The site on the bacterial enamine deaminase RidA posed a problem of mixed chemistry. Strands, loops and the end of a helix brought flexible lysines and exposed backbone groups close to small nonpolar patches, so a binder had to cover greasy surface without leaving polar atoms stranded. The binder here was a nanobody of 115 residues. All structures and binding effects that follow were computed, and none was measured in a laboratory.

Target sequence: MKAIYLPDQPRPKGHYAPAMVHNNTVYVSGQLPVDKQGAIQLGTLEEQTELCLRNMEAVLKASGSDLQHVLKTTIYISDITYWPSVNEVYARIMGDHRPARAIVPAGPLHYGCLVEIECIAALSGN

Starting nanobody: QVQLQESGGGLVQAGGSLRLSCAVSGITVSKAVMYWYRQAPGKQRELVAIILRDGSTYYADSAKGRFTISRDNTKNTVYLQMDNLKPEDTAVYYCNALSISGSYWGQGTQVTVSS

A model of the two together, with the target as the first chain:
Amino acid sequence: MKAIYLPDQPRPKGHYAPAMVHNNTVYVSGQLPVDKQGAIQLGTLEEQTELCLRNMEAVLKASGSDLQHVLKTTIYISDITYWPSVNEVYARIMGDHRPARAIVPAGPLHYGCLVEIECIAALSGN
Amino acid sequence: QVQLQESGGGLVQAGGSLRLSCAVSGITVSKAVMYWYRQAPGKQRELVAIILRDGSTYYADSAKGRFTISRDNTKNTVYLQMDNLKPEDTAVYYCNALSISGSYWGQGTQVTVSS
């Protein structure tokens, strides 16, 4: 069992690791639209969604995985009306890979974010 | 069986350089994520550097600009070049590999930086 951190990013302030790896499976904590310095980026819904996915991708790669090995994605949105735009950005970034997925209207998210994304993935054998 | 063996530690004056090696057998370094950690006496083990499978590298703020992780796929070996060493760099340095077959640790090599 291994906790995964990115050494060029601040350690999370909350009681969690960015990811845990066990039995060739990666469990990625919810990703917010933060930059490399940990600052929240409250851009457009589309910009926040893309940044969450790119942050997730960085954690997956540090975990020996990538977006093409995601098994399950859960997307939290602060308002149900965001569903179509979030879906469109997600589809563009994930491409032909179609993991199991839920998009969940969750009410207000931390720090005023519009989107938060977590996933479970397999390690890549290459 | 998988083995990681660190070498290259020792005593060095502040401002000096050391190159650590991690010789790996039983897995292929280019198919793993390779890490260097360090642990100073009385402190928690901290991540220093990562080299990803695609060759991309990441560094802790304390190491950035001074340390370089690299690998030699023909020798199945990972390196940590440490320049401009400071007394705060004194620690046991550990190589760690994450692959589809598991996570593996070396026994560590001592680095001591005198002022």

Residues were numbered sequentially along each chain, not by an antibody convention. Each candidate was made from the best design so far and compared with it.

Candidate 1 combined Tyr35→Met in CDR1 with Ile50→Trp in CDR2, and predicted binding moved sharply downward. Tyr35 had lain against the target's Lys2 and hydrogen-bonded to the backbone of its Ala62, while Ile50 had rested on the target's Pro7. The variant could not be placed reliably on the target. Methionine lacks tyrosine's hydroxyl and tryptophan is much bulkier than isoleucine, so either could have been responsible.

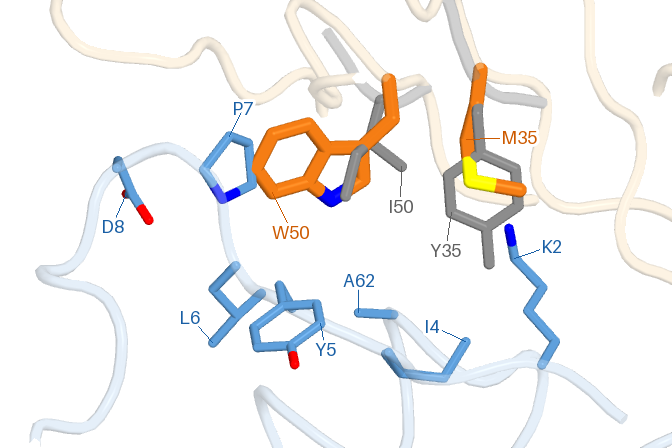
Ile50→Trp and Tyr35→Met laid onto the earlier design's pose near target Lys2, Pro7 and Ala62, with old side chains gray, new ones orange and target residues blue. Throughout, dashed lines are the polar contacts of just the one model drawn; the text goes by what most predictions agree on, which may be fewer bonds.

Candidate 2 carried Tyr35→Trp alone. All told, it was predicted to bind the target far more weakly, and no dependable complex emerged. Tryptophan offered both a ring and a hydrogen-bond donor, but its different size and geometry probably kept it from covering the target's Lys2 and reaching Ala62 as tyrosine had.

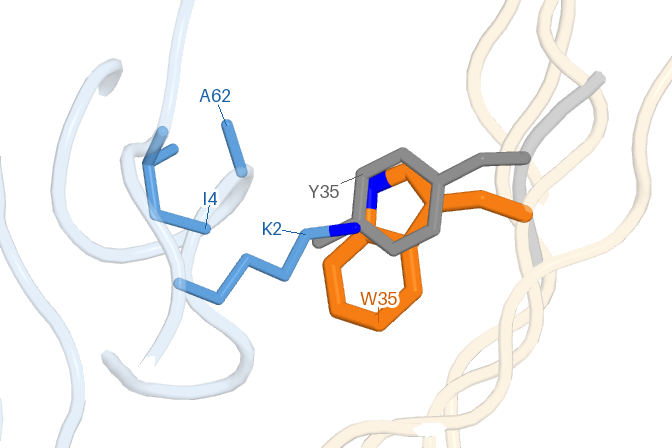
Tyr35→Trp beside target Lys2, Ile4 and Ala62.

Candidate 3, Arg53→Tyr in CDR2, was a better predicted binder than the best design so far. Arginine had hydrogen-bonded to the target's Gly64 and Ser124 and leaned on Ser124 and Asn126. Tyrosine kept the backbone bond to Gly64, formed another to Gly125, and lay against both glycines and Asn126. Glycine leaves the backbone exposed, which plausibly suited a flat ring with a polar tip. Elsewhere, the binder's Tyr58 traded target Asp8 for Leu6, and its Leu98 lost touch with target Leu123. The substitution was carried forward.

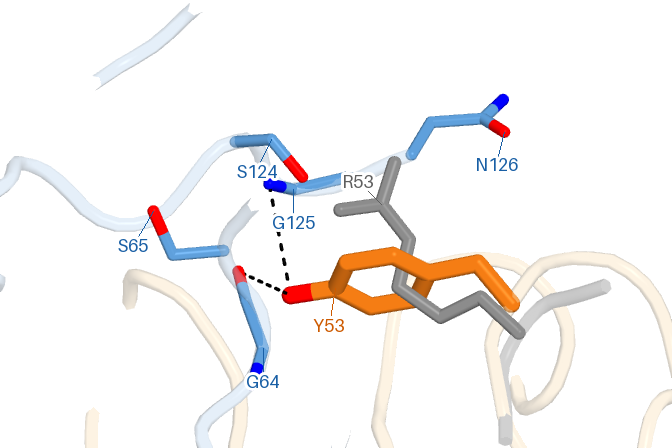
Arg53→Tyr among target Gly64, Ser124, Gly125 and Asn126.

Candidate 4 paired Ile50→Leu with Leu52→Ile, both in CDR2, and the predicted direction of binding was downward. Leu50 still met the target's Pro7 and added Ala62, and Ile52 lay against the target's Lys61 as leucine had. The binder's Tyr58, however, lost target Leu6. Moving the side-chain branch points may have subtly altered the fit, but the contacts gave no clear explanation. Both substitutions were dropped.

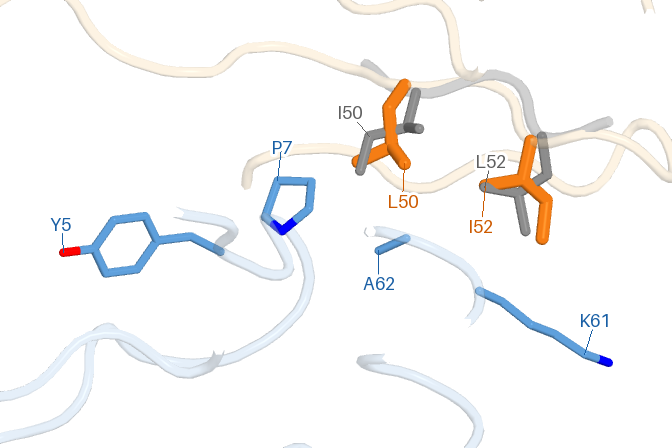
Ile50→Leu and Leu52→Ile near target Pro7, Lys61 and Ala62.

Candidate 5 joined Tyr35→Arg to Tyr53→Trp and, on balance, was expected to bind far more weakly. No trustworthy pose remained. Arginine would have put a positive charge beside the target's Lys2, and tryptophan removed the hydroxyl from the position that bonded to the backbone of target Gly64 and Gly125. Since position 35 had already proved sensitive, the result said little about Trp53 itself.

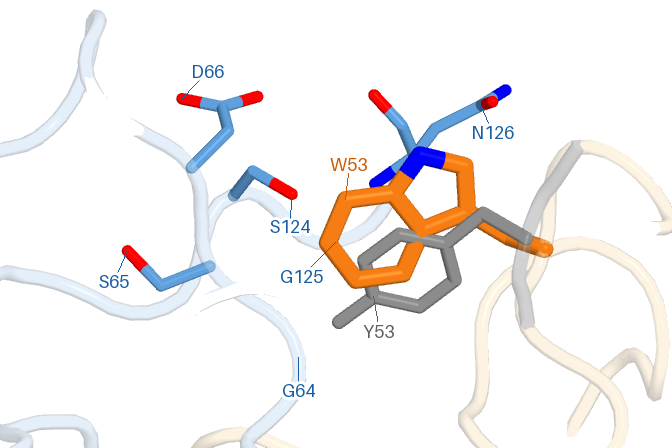
Tyr53→Trp laid onto the earlier design's pose near target Gly64, Ser124, Gly125 and Asn126.

Candidate 6, Tyr35→Phe, was a much worse predicted binder than the best design so far, with no reliably modelled complex. It kept the ring that had covered the target's Lys2 and removed only the hydroxyl. This suggested that the hydrogen bond to the backbone of target Ala62 was an anchor, consistent with the losses seen in every other variant at this position.

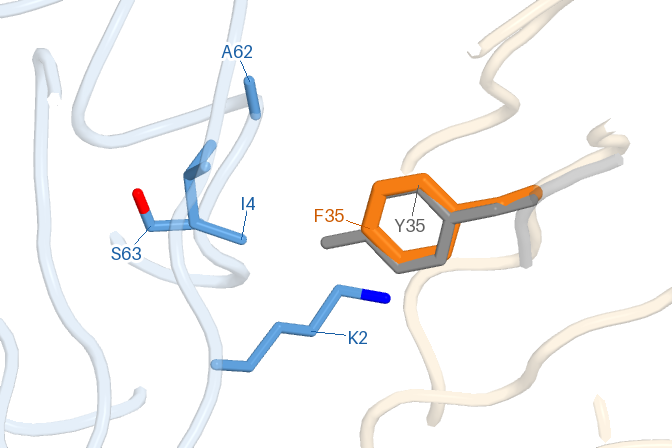
Tyr35→Phe beside target Lys2, Ala62 and Ser63.

Candidate 7 introduced Ser101→Asp in CDR3, and predicted binding fell steeply. Serine had only grazed the target's Asn24, yet the aspartate variant found no convincing placement. The contacts did not explain this, although the new charge might have disturbed the loop's conformation.

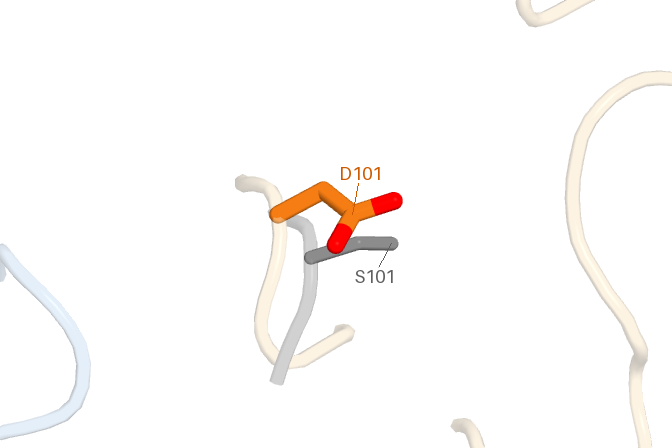
Ser101→Asp, with no target residue close enough to be drawn.

Candidate 8 carried Leu98→Phe in CDR3 and, all told, was predicted to bind far more weakly. Leucine had nestled against the target's Lys2, Val21 and Ser63, whereas the variant's position on the target was uncertain. Both side chains are hydrophobic, so the likely problem was shape, with a rigid ring fitting poorly where a branched chain had sat.

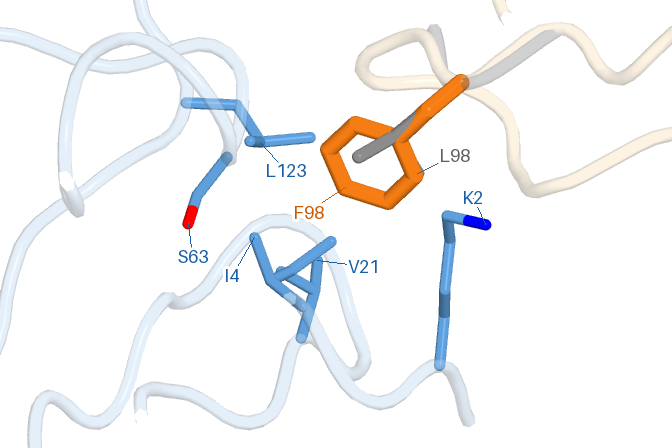
Leu98→Phe laid onto the earlier design's pose near target Lys2, Val21, Ser63 and Leu123.

Candidate 9, Ile50→Leu with Leu98→Phe, was a far poorer predicted binder than the best design so far. It altered both the residue on the target's Pro7 and the one on its Val21 patch, and gave no credible pose. Phe98 alone had been enough for such a loss, and Leu50 did not rescue it.

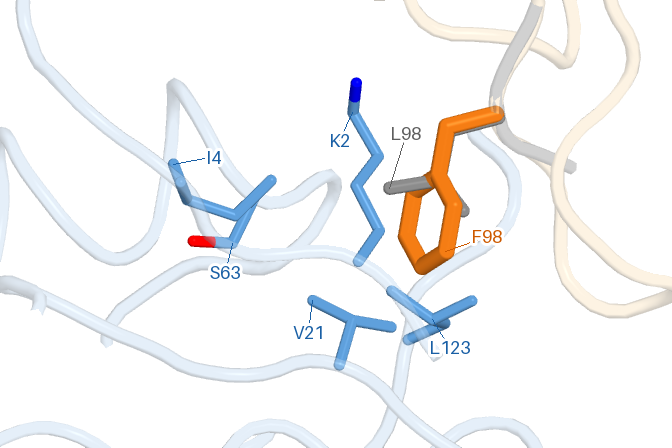
Leu98→Phe, from the double substitution, laid onto the earlier design's pose near target Lys2, Val21 and Ser63.

Candidate 10 made the CDR3 substitution Asn96→Arg, and the computed direction of binding was strongly downward. Asparagine had hydrogen-bonded to the target's Lys2, as had the framework residue Tyr37 in the starting design. No secure complex was modelled with arginine, probably because a long, positive side chain had replaced a compact, neutral partner for that lysine.

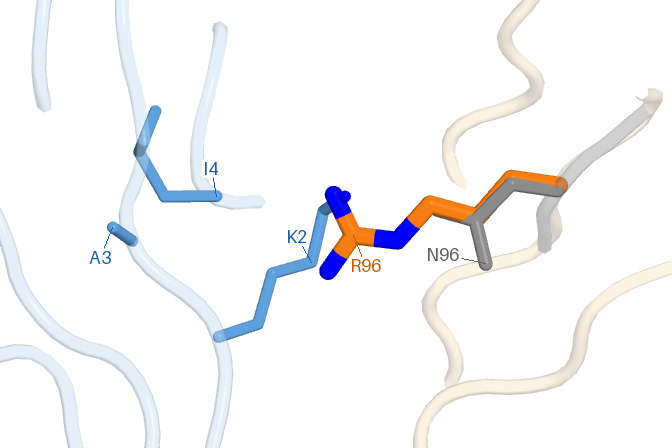
Asn96→Arg laid onto the earlier design's pose near target Lys2, Ala3 and Ile4.

Candidate 11, Tyr58→His in CDR2, was on the whole expected to bind much more weakly. Tyrosine had covered the target's Leu6 and Pro7, and the variant could not be positioned with confidence. Proline stacks well against aromatic faces, and the smaller, more polar imidazole may have been a poor substitute.

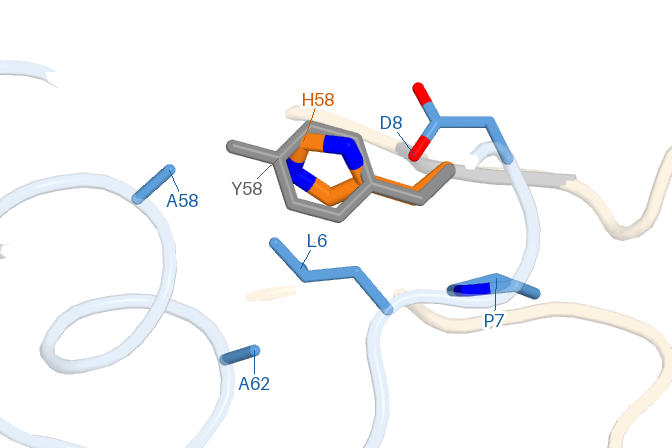
Tyr58→His laid onto the earlier design's pose near target Leu6, Pro7 and Asp8.

Candidate 12 combined Leu52→Val and Tyr59→His in CDR2 and was a better predicted binder than the best design so far. Valine kept leucine's contact with the target's Lys61, and histidine, like tyrosine, merely brushed target Pro7 and Asp8. The contacts changed at other binder residues: Asp54 formed a salt bridge with target Lys61, Tyr53 reached Ser124, and the backbone of Ser30 bonded to Asn126, while Tyr58 lost Leu6. A shorter residue at 52 may have given the lysine room to meet Asp54, but neither substitution was tested alone. Both were carried forward.

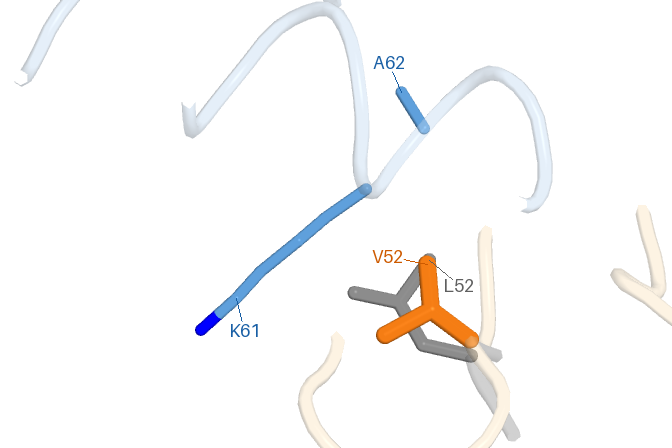
Leu52→Val beside target Lys61 and Ala62.

Candidate 13 introduced Ser103→Ile in CDR3, and predicted binding moved upward. Serine had scarcely reached the target's Lys2, whereas isoleucine settled against both Met1 and Lys2. Methionine and the hydrocarbon stem of lysine offer nonpolar surface, which the larger side chain plausibly buried. The binder's Leu98 also regained contact with target Ser63, although its Ser30 lost the bond to Asn126. The substitution was kept.

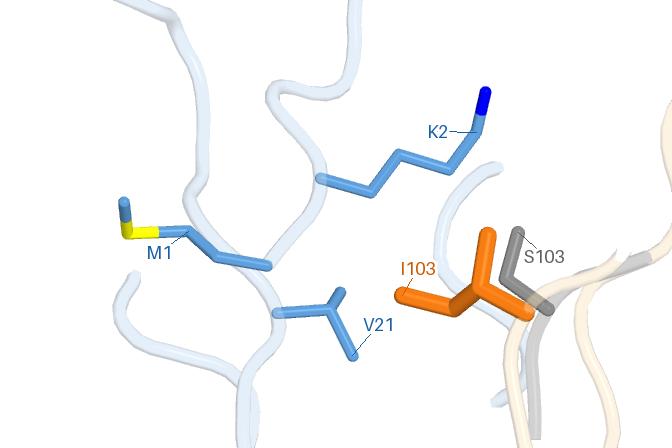
Ser103→Ile beside target Met1, Lys2 and Val21.

Candidate 14 paired Lys31→Thr in CDR1 with Leu98→Gly and, taken together, was predicted to bind far more weakly. Lys31 had only skimmed the target's Gly125, but Leu98 had filled the space against its Val21, Ser63 and Leu123. No reliable pose was found. Emptying that space and loosening the loop seemed the likelier cause, though a contribution from Thr31 could not be excluded.

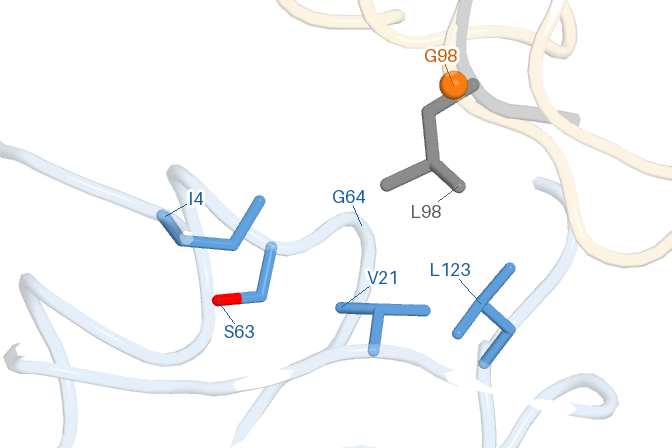
Leu98→Gly laid onto the earlier design's pose near target Val21, Ser63 and Leu123.

Candidate 15, Val33→Phe in CDR1, was a much worse predicted binder than the best design so far. Valine had sat just at the edge of contact with the target's Lys61, Ala62 and Gly64, and the variant yielded no dependable complex. The gap at this helix end was probably too narrow for a phenyl ring.

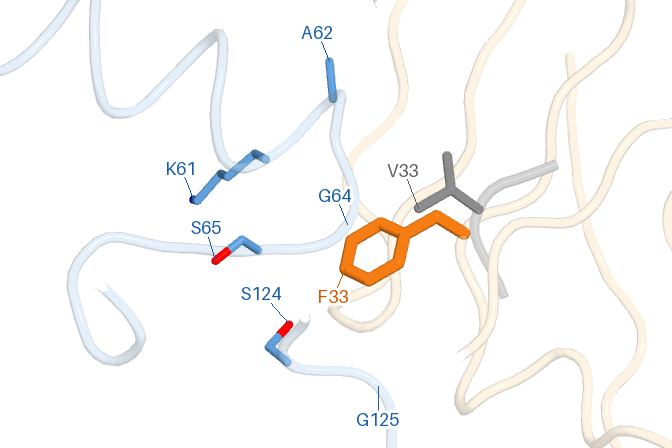
Val33→Phe near target Lys61, Ala62 and Gly64.

The best design overall was candidate 13, carrying Leu52→Val, Arg53→Tyr, Tyr59→His and Ser103→Ile. It was predicted to bind far better than the starting nanobody, and its interface was modelled with confidence.

Final nanobody: QVQLQESGGGLVQAGGSLRLSCAVSGITVSKAVMYWYRQAPGKQRELVAIIVYDGSTYHADSAKGRFTISRDNTKNTVYLQMDNLKPEDTAVYYCNALSISGIYWGQGTQVTVSS

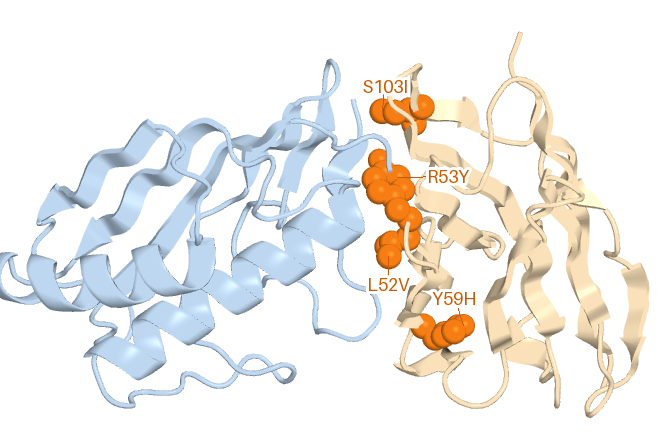
The whole final complex, with the target pale blue, the binder pale orange and the side chains that differ from the start as orange spheres.

For this target, the predictions favored a binder that surrounded the target's Lys2 with the ring of Tyr35, neutral hydrogen-bond partners at Tyr37 and Asn96, and a nonpolar side chain at Ile103. They favored tyrosine's hydroxyl at 35 for the backbone of target Ala62, and another tyrosine at 53 for the glycine-rich surface around target Gly64 and Gly125. Leu98 suited the target's Val21 and Leu123, with Ile100 packing alongside. Leu47, Ile50 and Tyr58 covered target Pro7, while Val52 and the acidic Asp54 met target Lys61. The predictions disfavored replacing Tyr35, placing arginine beside the target's Lys2, putting phenylalanine at 33 or 98, stripping the side chain from 98, and introducing histidine at 58 or aspartate at 101.